The starting design was a 118-residue nanobody set against a dinitrogenase iron-molybdenum cofactor biosynthesis protein from an Acidobacteriota bacterium. All structures and outcomes here were computed, not measured.

Target: MIVDGKCPVAEGWAVTVVVAKEDKKEEKCIMKVAVSTLGKTMEDKIDPRFGRAQGFVFYDTESGDSEYTGNGENIALAQGAGTQTAQFIADKGVEMVISGHFGPKAAQVLQTAGIQMKEAEPAWTVKEAIEQLVKG

Starting nanobody: QVQLQESGGGLVQAGGSLRLSCAASGYTDSIYGMGWYRQAPGKEREFVAAINSYGSTNYADSVKGRFTISRDNAKNTVYLQMNSLKPEDTAVYYCAAILPRDLGNPYWGQGTQVTVSS

In silico complex, binder last:
Amino acid sequence: MIVDGKCPVAEGWAVTVVVAKEDKKEEKCIMKVAVSTLGKTMEDKIDPRFGRAQGFVFYDTESGDSEYTGNGENIALAQGAGTQTAQFIADKGVEMVISGHFGPKAAQVLQTAGIQMKEAEPAWTVKEAIEQLVKG
Amino acid sequence: QVQLQESGGGLVQAGGSLRLSCAASGYTDSIYGMGWYRQAPGKEREFVAAINSYGSTNYADSVKGRFTISRDNAKNTVYLQMNSLKPEDTAVYYCAAILPRDLGNPYWGQGTQVTVSS
Repeated sequence: MIVDGKCPVAEGWAVTVVVAKEDKKEEKCIMKVAVSTLGKTMEDKIDPRFGRAQGFVFYDTESGDSEYTGNGENIALAQGAGTQTAQFIADKGVEMVISGHFGPKAAQVLQTAGIQMKEAEPAWTVKEAIEQLVKG
Repeated sequence: QVQLQESGGGLVQAGGSLRLSCAASGYTDSIYGMGWYRQAPGKEREFVAAINSYGSTNYADSVKGRFTISRDNAKNTVYLQMNSLKPEDTAVYYCAAILPRDLGNPYWGQGTQVTVSS
């Protein structure tokens, strides 16, 4: 919920996303962010791949909690890893996904699903990506 | 089974405005997201804007601040308000819709021409 034009979050202020209902805009807080990672924790490096990422850290901007889910089923696909991973992210109710590279089919799914895509620097940890792209 | 009907395209002078509409019908489930893409002659189709069933929006950088997408949930209709139009916005605008559990297979409208003259 937005209070006084800002989102209350566990660690300061998160950016708001613009949501539209009918012909007017409404601000909405970013609640859930997915970050591709080579490890399992906030301190591990991002995975530069989206569709074939090892897994994702899901970060809740309201509570500050994080959790990890592996992406093993999609890594092994001969085709469609990007769209299947995008489907998985959408099913988690994520408003933003951070990774290094999004293939064109994955990007189309995420764009049409209203999920923001942000590209992180390859050397960042998950925590650094969130600090730079969500909390900035 | 989803059918998309675009409307609102036309000819407008630079600096002008247009409002596109896309009405969805013929579906048996809810629609997860709807949006707009555009294709200029000789170019690839590119993303413009989208809105999902939760109200979250996404815009291409080239249109941020000038275009606004909105949705009438009761009618499964999306609108694209296009302000401060530029000649480079000239394109065929296509409505797209994605359904739950099959987001990789969007439905497309037939397109509506937008022409911005200088």

With each chain numbered sequentially, the nanobody lay across two target helices, spanning roughly T83 to D91 and Q108 to A113. Its Y32, D102 and L103 met the first, while Y37, F47, A50, N52 and I98 gathered around the second. Alongside, binder T57 touched a target strand at V18 and V19.

## Design 1: I98K and L103Q

In CDR3, I98 rested on target T112 and A113, while L103 lay against target Q87 and V109, its backbone hydrogen-bonded to Q87. Benchmarked against the reference (the best design so far, here the start), the double swap ranked lower for predicted binding and was dropped. No reliable pose emerged. Burying a lysine could be costly, but this design could not separate the two swaps.

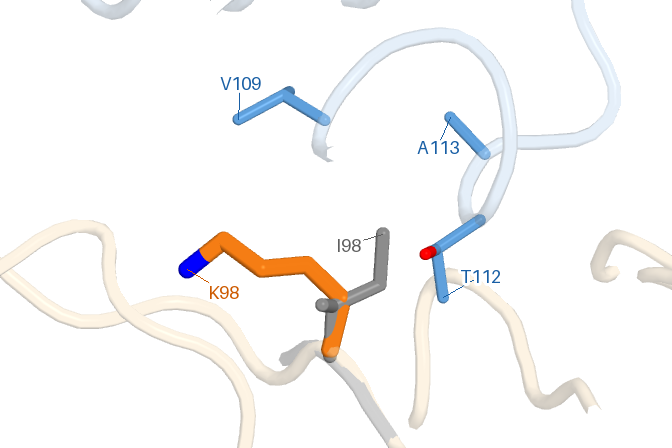
I98K near target V109, T112 and A113, with the old side chain gray, the new one orange and target residues blue. Each close-up shows one of several predicted models, with close polar atoms joined by dashes; the text goes by what most predictions agree on, which may be fewer bonds.

## Design 2: I51R and G55T

In CDR2, I51 grazed target A20 and T112, and G55 grazed target V19 and A20. The swaps made predicted binding about the same, and neither was kept. R51 still brushed T112, T55 found no lasting partner, and binder N52 stopped packing against target A113. Apparently neither larger side chain added anything useful.

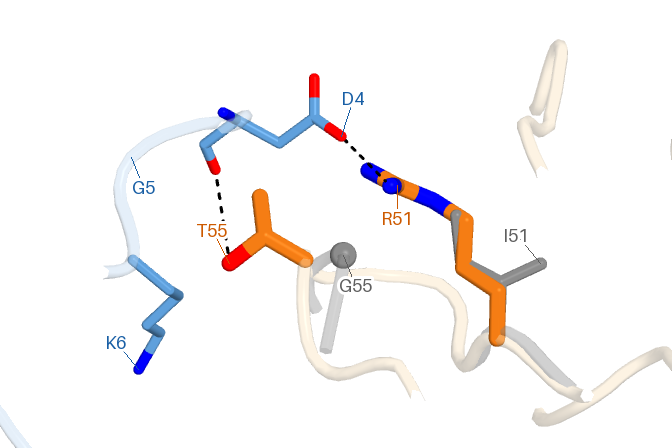
G55T and I51R, with target D4, G5 and K6.

## Design 3: G33A and S53W

G33 in CDR1 just reached target T112, while S53 in CDR2 had no consistent contact. Swapped into the reference, the pair hardly altered predicted binding and was left out. The pose shifted, with A33 meeting target A113, W53 meeting target G12 and binder Y54 meeting target G93. However, binder Y37 lost its hold on target Q108, and binder T57 came off target V19, so gains and losses may have cancelled.

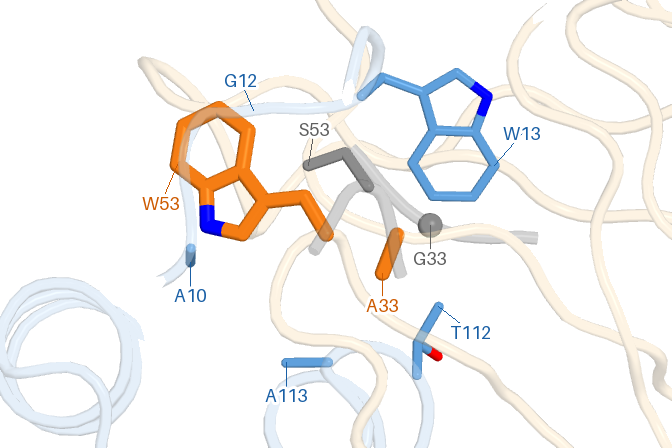
S53W and G33A, with target G12, W13, T112 and A113.

## Design 4: P106M

P106 in CDR3 only skimmed target Q108. Compared with the reference, P106M ranked higher for predicted binding and was carried forward. The methionine packed against target Q108 and T112, and binder N58 gained a hydrogen bond to the backbone of target Q111. A longer, flexible nonpolar side chain probably covered helix surface that proline could not reach.

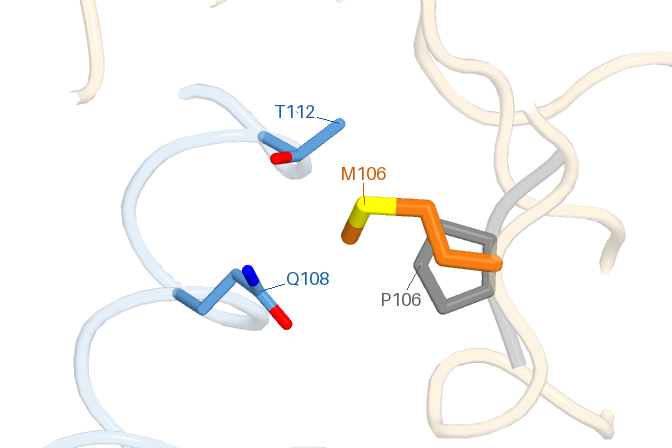
P106M beside target Q108 and T112.

## Design 5: G33L and S56E

Binder G33 lay just within reach of target T112, and S56 in CDR2 brushed target V18, V19 and G114. Together the swaps made predicted binding much weaker, and both were discarded. The complex could not be modelled confidently. Leucine may have crowded the helix, though the glutamate's charge could also have contributed.

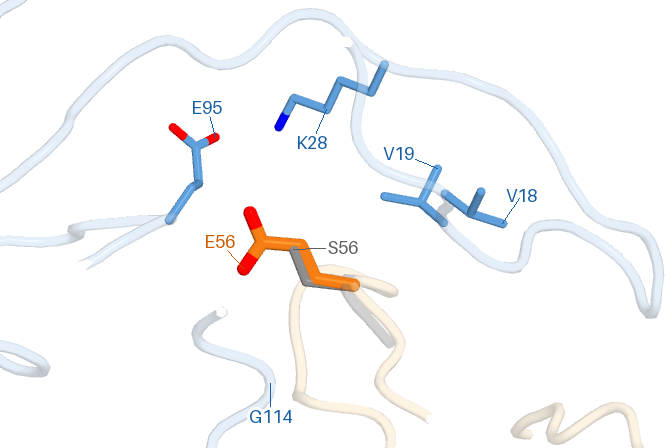
S56E, with target V18, V19, K28, E95 and G114.

## Design 6: D102T

D102 in CDR3 hydrogen-bonded to target Q87 through its backbone. Introduced into the reference, D102T impaired predicted binding and was not kept. T102 still bonded to Q87, and binder Y32 and I98 gained contacts with target D91 and V109, respectively. Both came off target A113, however, and binder L103 lost its backbone bond to Q87. Those losses seem to have outweighed the gains.

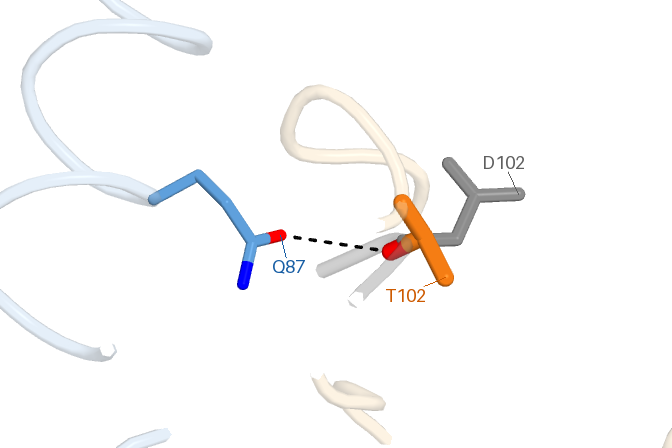
D102T beside target Q87.

## Design 7: G33S, N52L and S56V

N52 in CDR2 sat against target A113 and hydrogen-bonded to its backbone, whereas binder G33 and S56 made only glancing contacts. Against the reference, this design ranked far lower for predicted binding and was set aside. It gave no dependable pose. Leucine cannot make asparagine's side-chain hydrogen bond, a plausible cause, but any of the three swaps could have mattered.

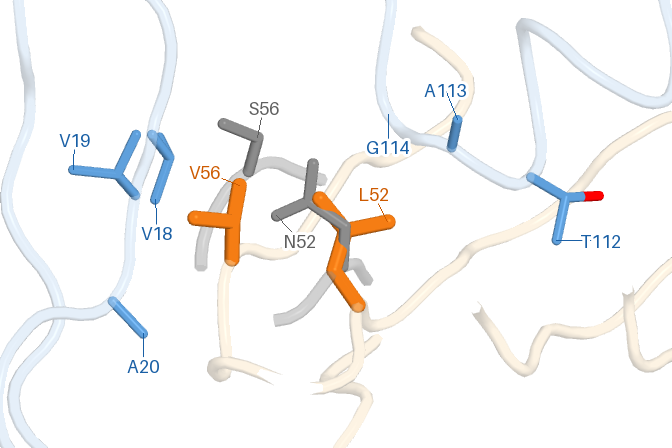
N52L and S56V, with target V18 to A20 and T112 to G114.

## Design 8: I98R

Binder I98 covered target T112 and A113. I98R made predicted binding far weaker, so isoleucine stayed. There was no trustworthy pose to inspect, but the methyl groups of threonine and alanine form a small nonpolar patch that probably could not accommodate a long, charged side chain. The lysine in design 1 fitted that reading.

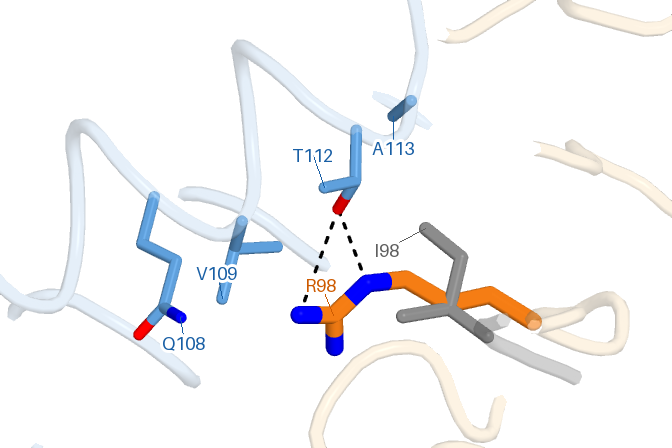
I98R, with target Q108, V109, T112 and A113.

## Design 9: L103Q

Binder L103 leaned on target Q87 and V109, with a backbone hydrogen bond to Q87. Swapped in alone, L103Q boosted predicted binding and joined P106M in the reference.

The glutamine only brushed target T83, Q84 and Q87, but the pose moved. The backbones of binder L99 and R101 gained hydrogen bonds to target Q87 and D91, respectively, and binder I98 reached target V109. In exchange, binder G55 and T57 lost their bonds to the target strand, and N52 its packing on target A113. The benefit probably came from reseating CDR3. In hindsight, I98K was the likelier liability in design 1.

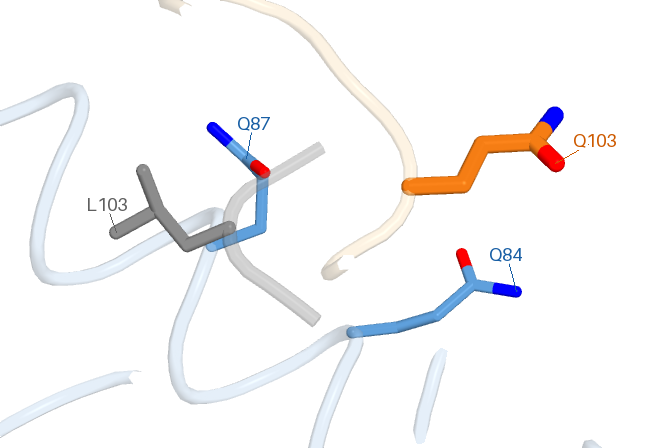
L103Q beside target Q84 and Q87.

## Design 10: N52F

Binder N52 still hydrogen-bonded to the backbone of target A113. Benchmarked against the reference, N52F ranked far lower for predicted binding and was rejected. No convincing pose was found. Like the leucine in design 7, phenylalanine put nonpolar bulk in place of an amide, suggesting that this spot needed a compact hydrogen-bonding group.

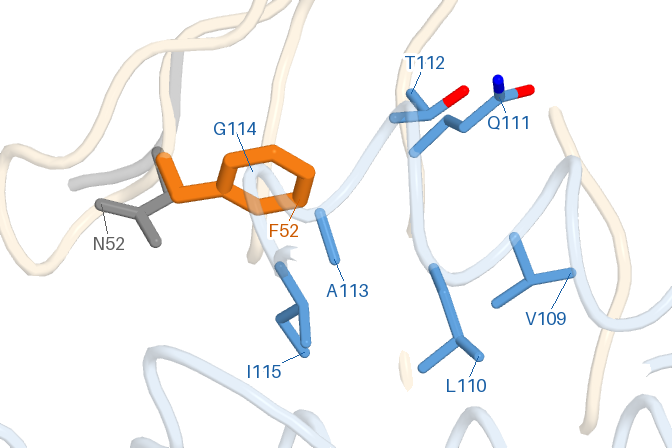
N52F beside target residues V109 to I115.

## Design 11: N58K

N58 in CDR2 bonded to the backbone of target Q111 and lay against target G114. N58K made no appreciable difference to predicted binding, and asparagine was retained. Lysine kept the G114 contact without the hydrogen bond, so that bond was probably dispensable.

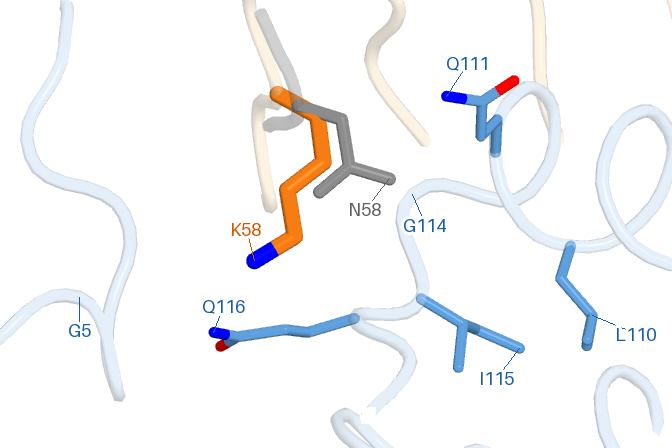
N58K, with target Q111, G114, I115 and Q116.

## Design 12: A96Y

A96, at the base of CDR3, lightly touched target T112. Placed in the reference, A96Y severely impaired predicted binding and was dropped. The pose was unresolved, but there was probably too little room for a ring between this position and the helix.

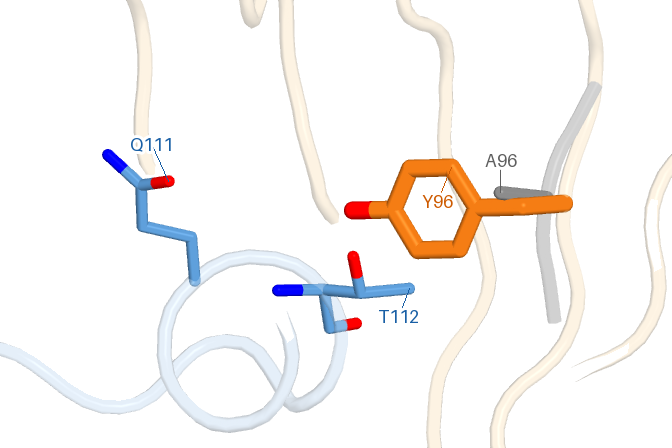
A96Y near target Q111 and T112.

## Design 13: G33Y

Binder G33 now grazed both T112 and A113 of the target. Relative to the reference, G33Y ranked far lower for predicted binding, so glycine stayed. No reliable pose resulted. With alanine tolerated in design 3 and leucine present in the much poorer design 5, crowding was the simplest explanation.

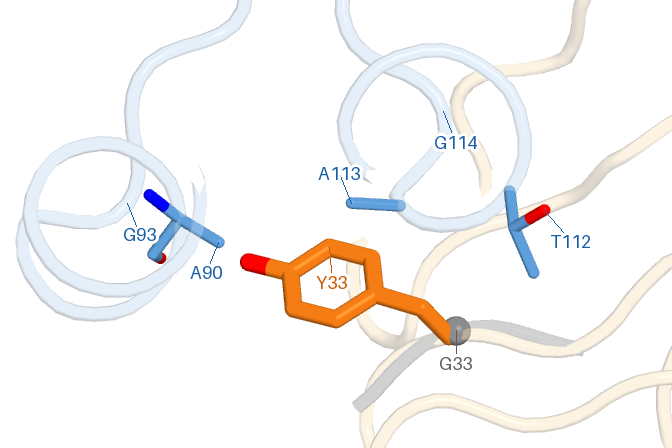
G33Y, with target A90, G93, T112 and A113.

## Design 14: Y32F and S53I

Y32 in CDR1 packed against target A90 and A113 and hydrogen-bonded to the A90 backbone, while binder S53 had no steady partner. The pair made predicted binding stronger and entered the reference. F32 kept the packing without the hydrogen bond, and I53 made no lasting contact. The contacts did not explain the gain, and neither swap could be credited alone.

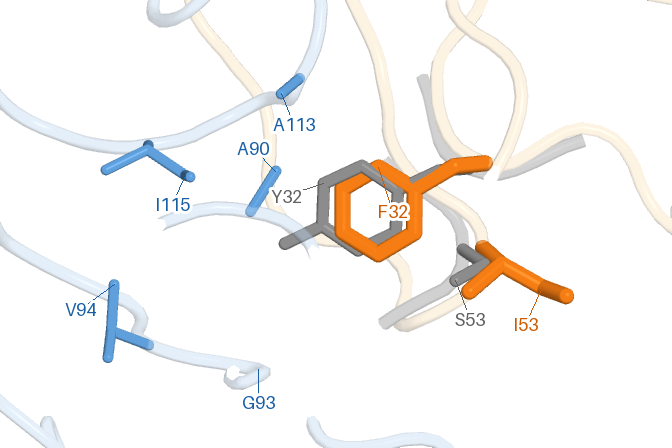
Y32F and S53I, with target A90, G93, V94 and A113.

## Design 15: F32Y, T57I and P100K

Binder F32 rested on target A90 and A113, T57 in CDR2 had come away from the target, and P100 in CDR3 skimmed target Q87 and D91. Swapped in together, the three boosted predicted binding and were kept.

Y32 recovered its bond to A90. I57 packed against target V18, V19 and A20, and backbone-to-backbone hydrogen bonds joined it to V18 and binder G55 to A20. K100 made only light contact, and binder I98 traded target V109 for A113. Isoleucine suits both strand geometry and nonpolar neighbours, so pairing with the strand was a plausible source of the gain, although T57I was never tested alone.

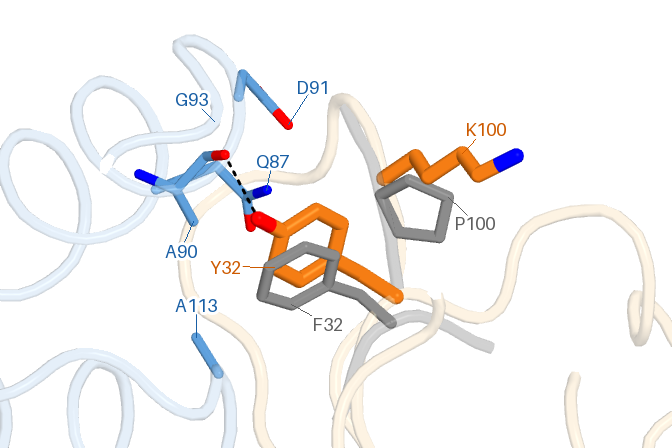
F32Y and P100K, with target Q87, A90, D91 and A113.

## What the predictions favor

Design 15 was the best overall and ranked far above the start for predicted binding. It carried S53I, T57I, P100K, L103Q and P106M.

Final nanobody: QVQLQESGGGLVQAGGSLRLSCAASGYTDSIYGMGWYRQAPGKEREFVAAINIYGSINYADSVKGRFTISRDNAKNTVYLQMNSLKPEDTAVYYCAAILKRDQGNMYWGQGTQVTVSS

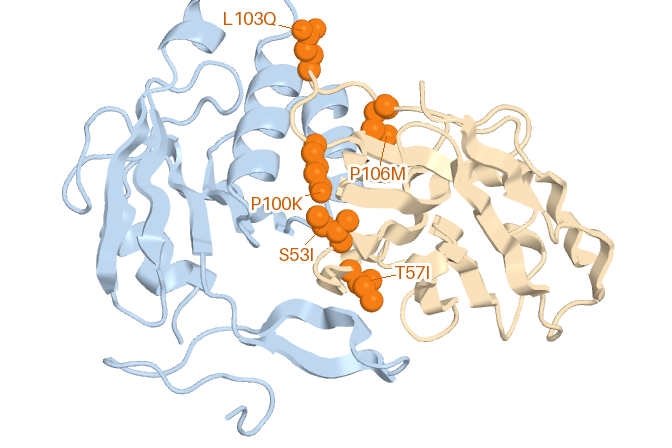
The final complex, with the target pale blue, the binder pale orange and side chains that differ from the start as orange spheres.

The predictions favor nonpolar cover over the target helix around T112 and A113, supplied by binder A50, I98 and M106 and flanked by aromatic rings at 32, 37 and 47, though 37, 47 and 50 were never varied. They also favor a compact hydrogen-bonding side chain such as asparagine at binder 52. At the edges, the preferred arrangement has CDR3 backbone bonds to target Q87 and D91, glutamine over leucine at binder 103, and probably a branched nonpolar residue at binder 57 along the target strand.

The swaps to avoid are positive charge at binder 98, nonpolar bulk at 52, threonine for aspartate at 102, and large side chains at 33 or 96, where light contact with the target probably concealed a tight fit.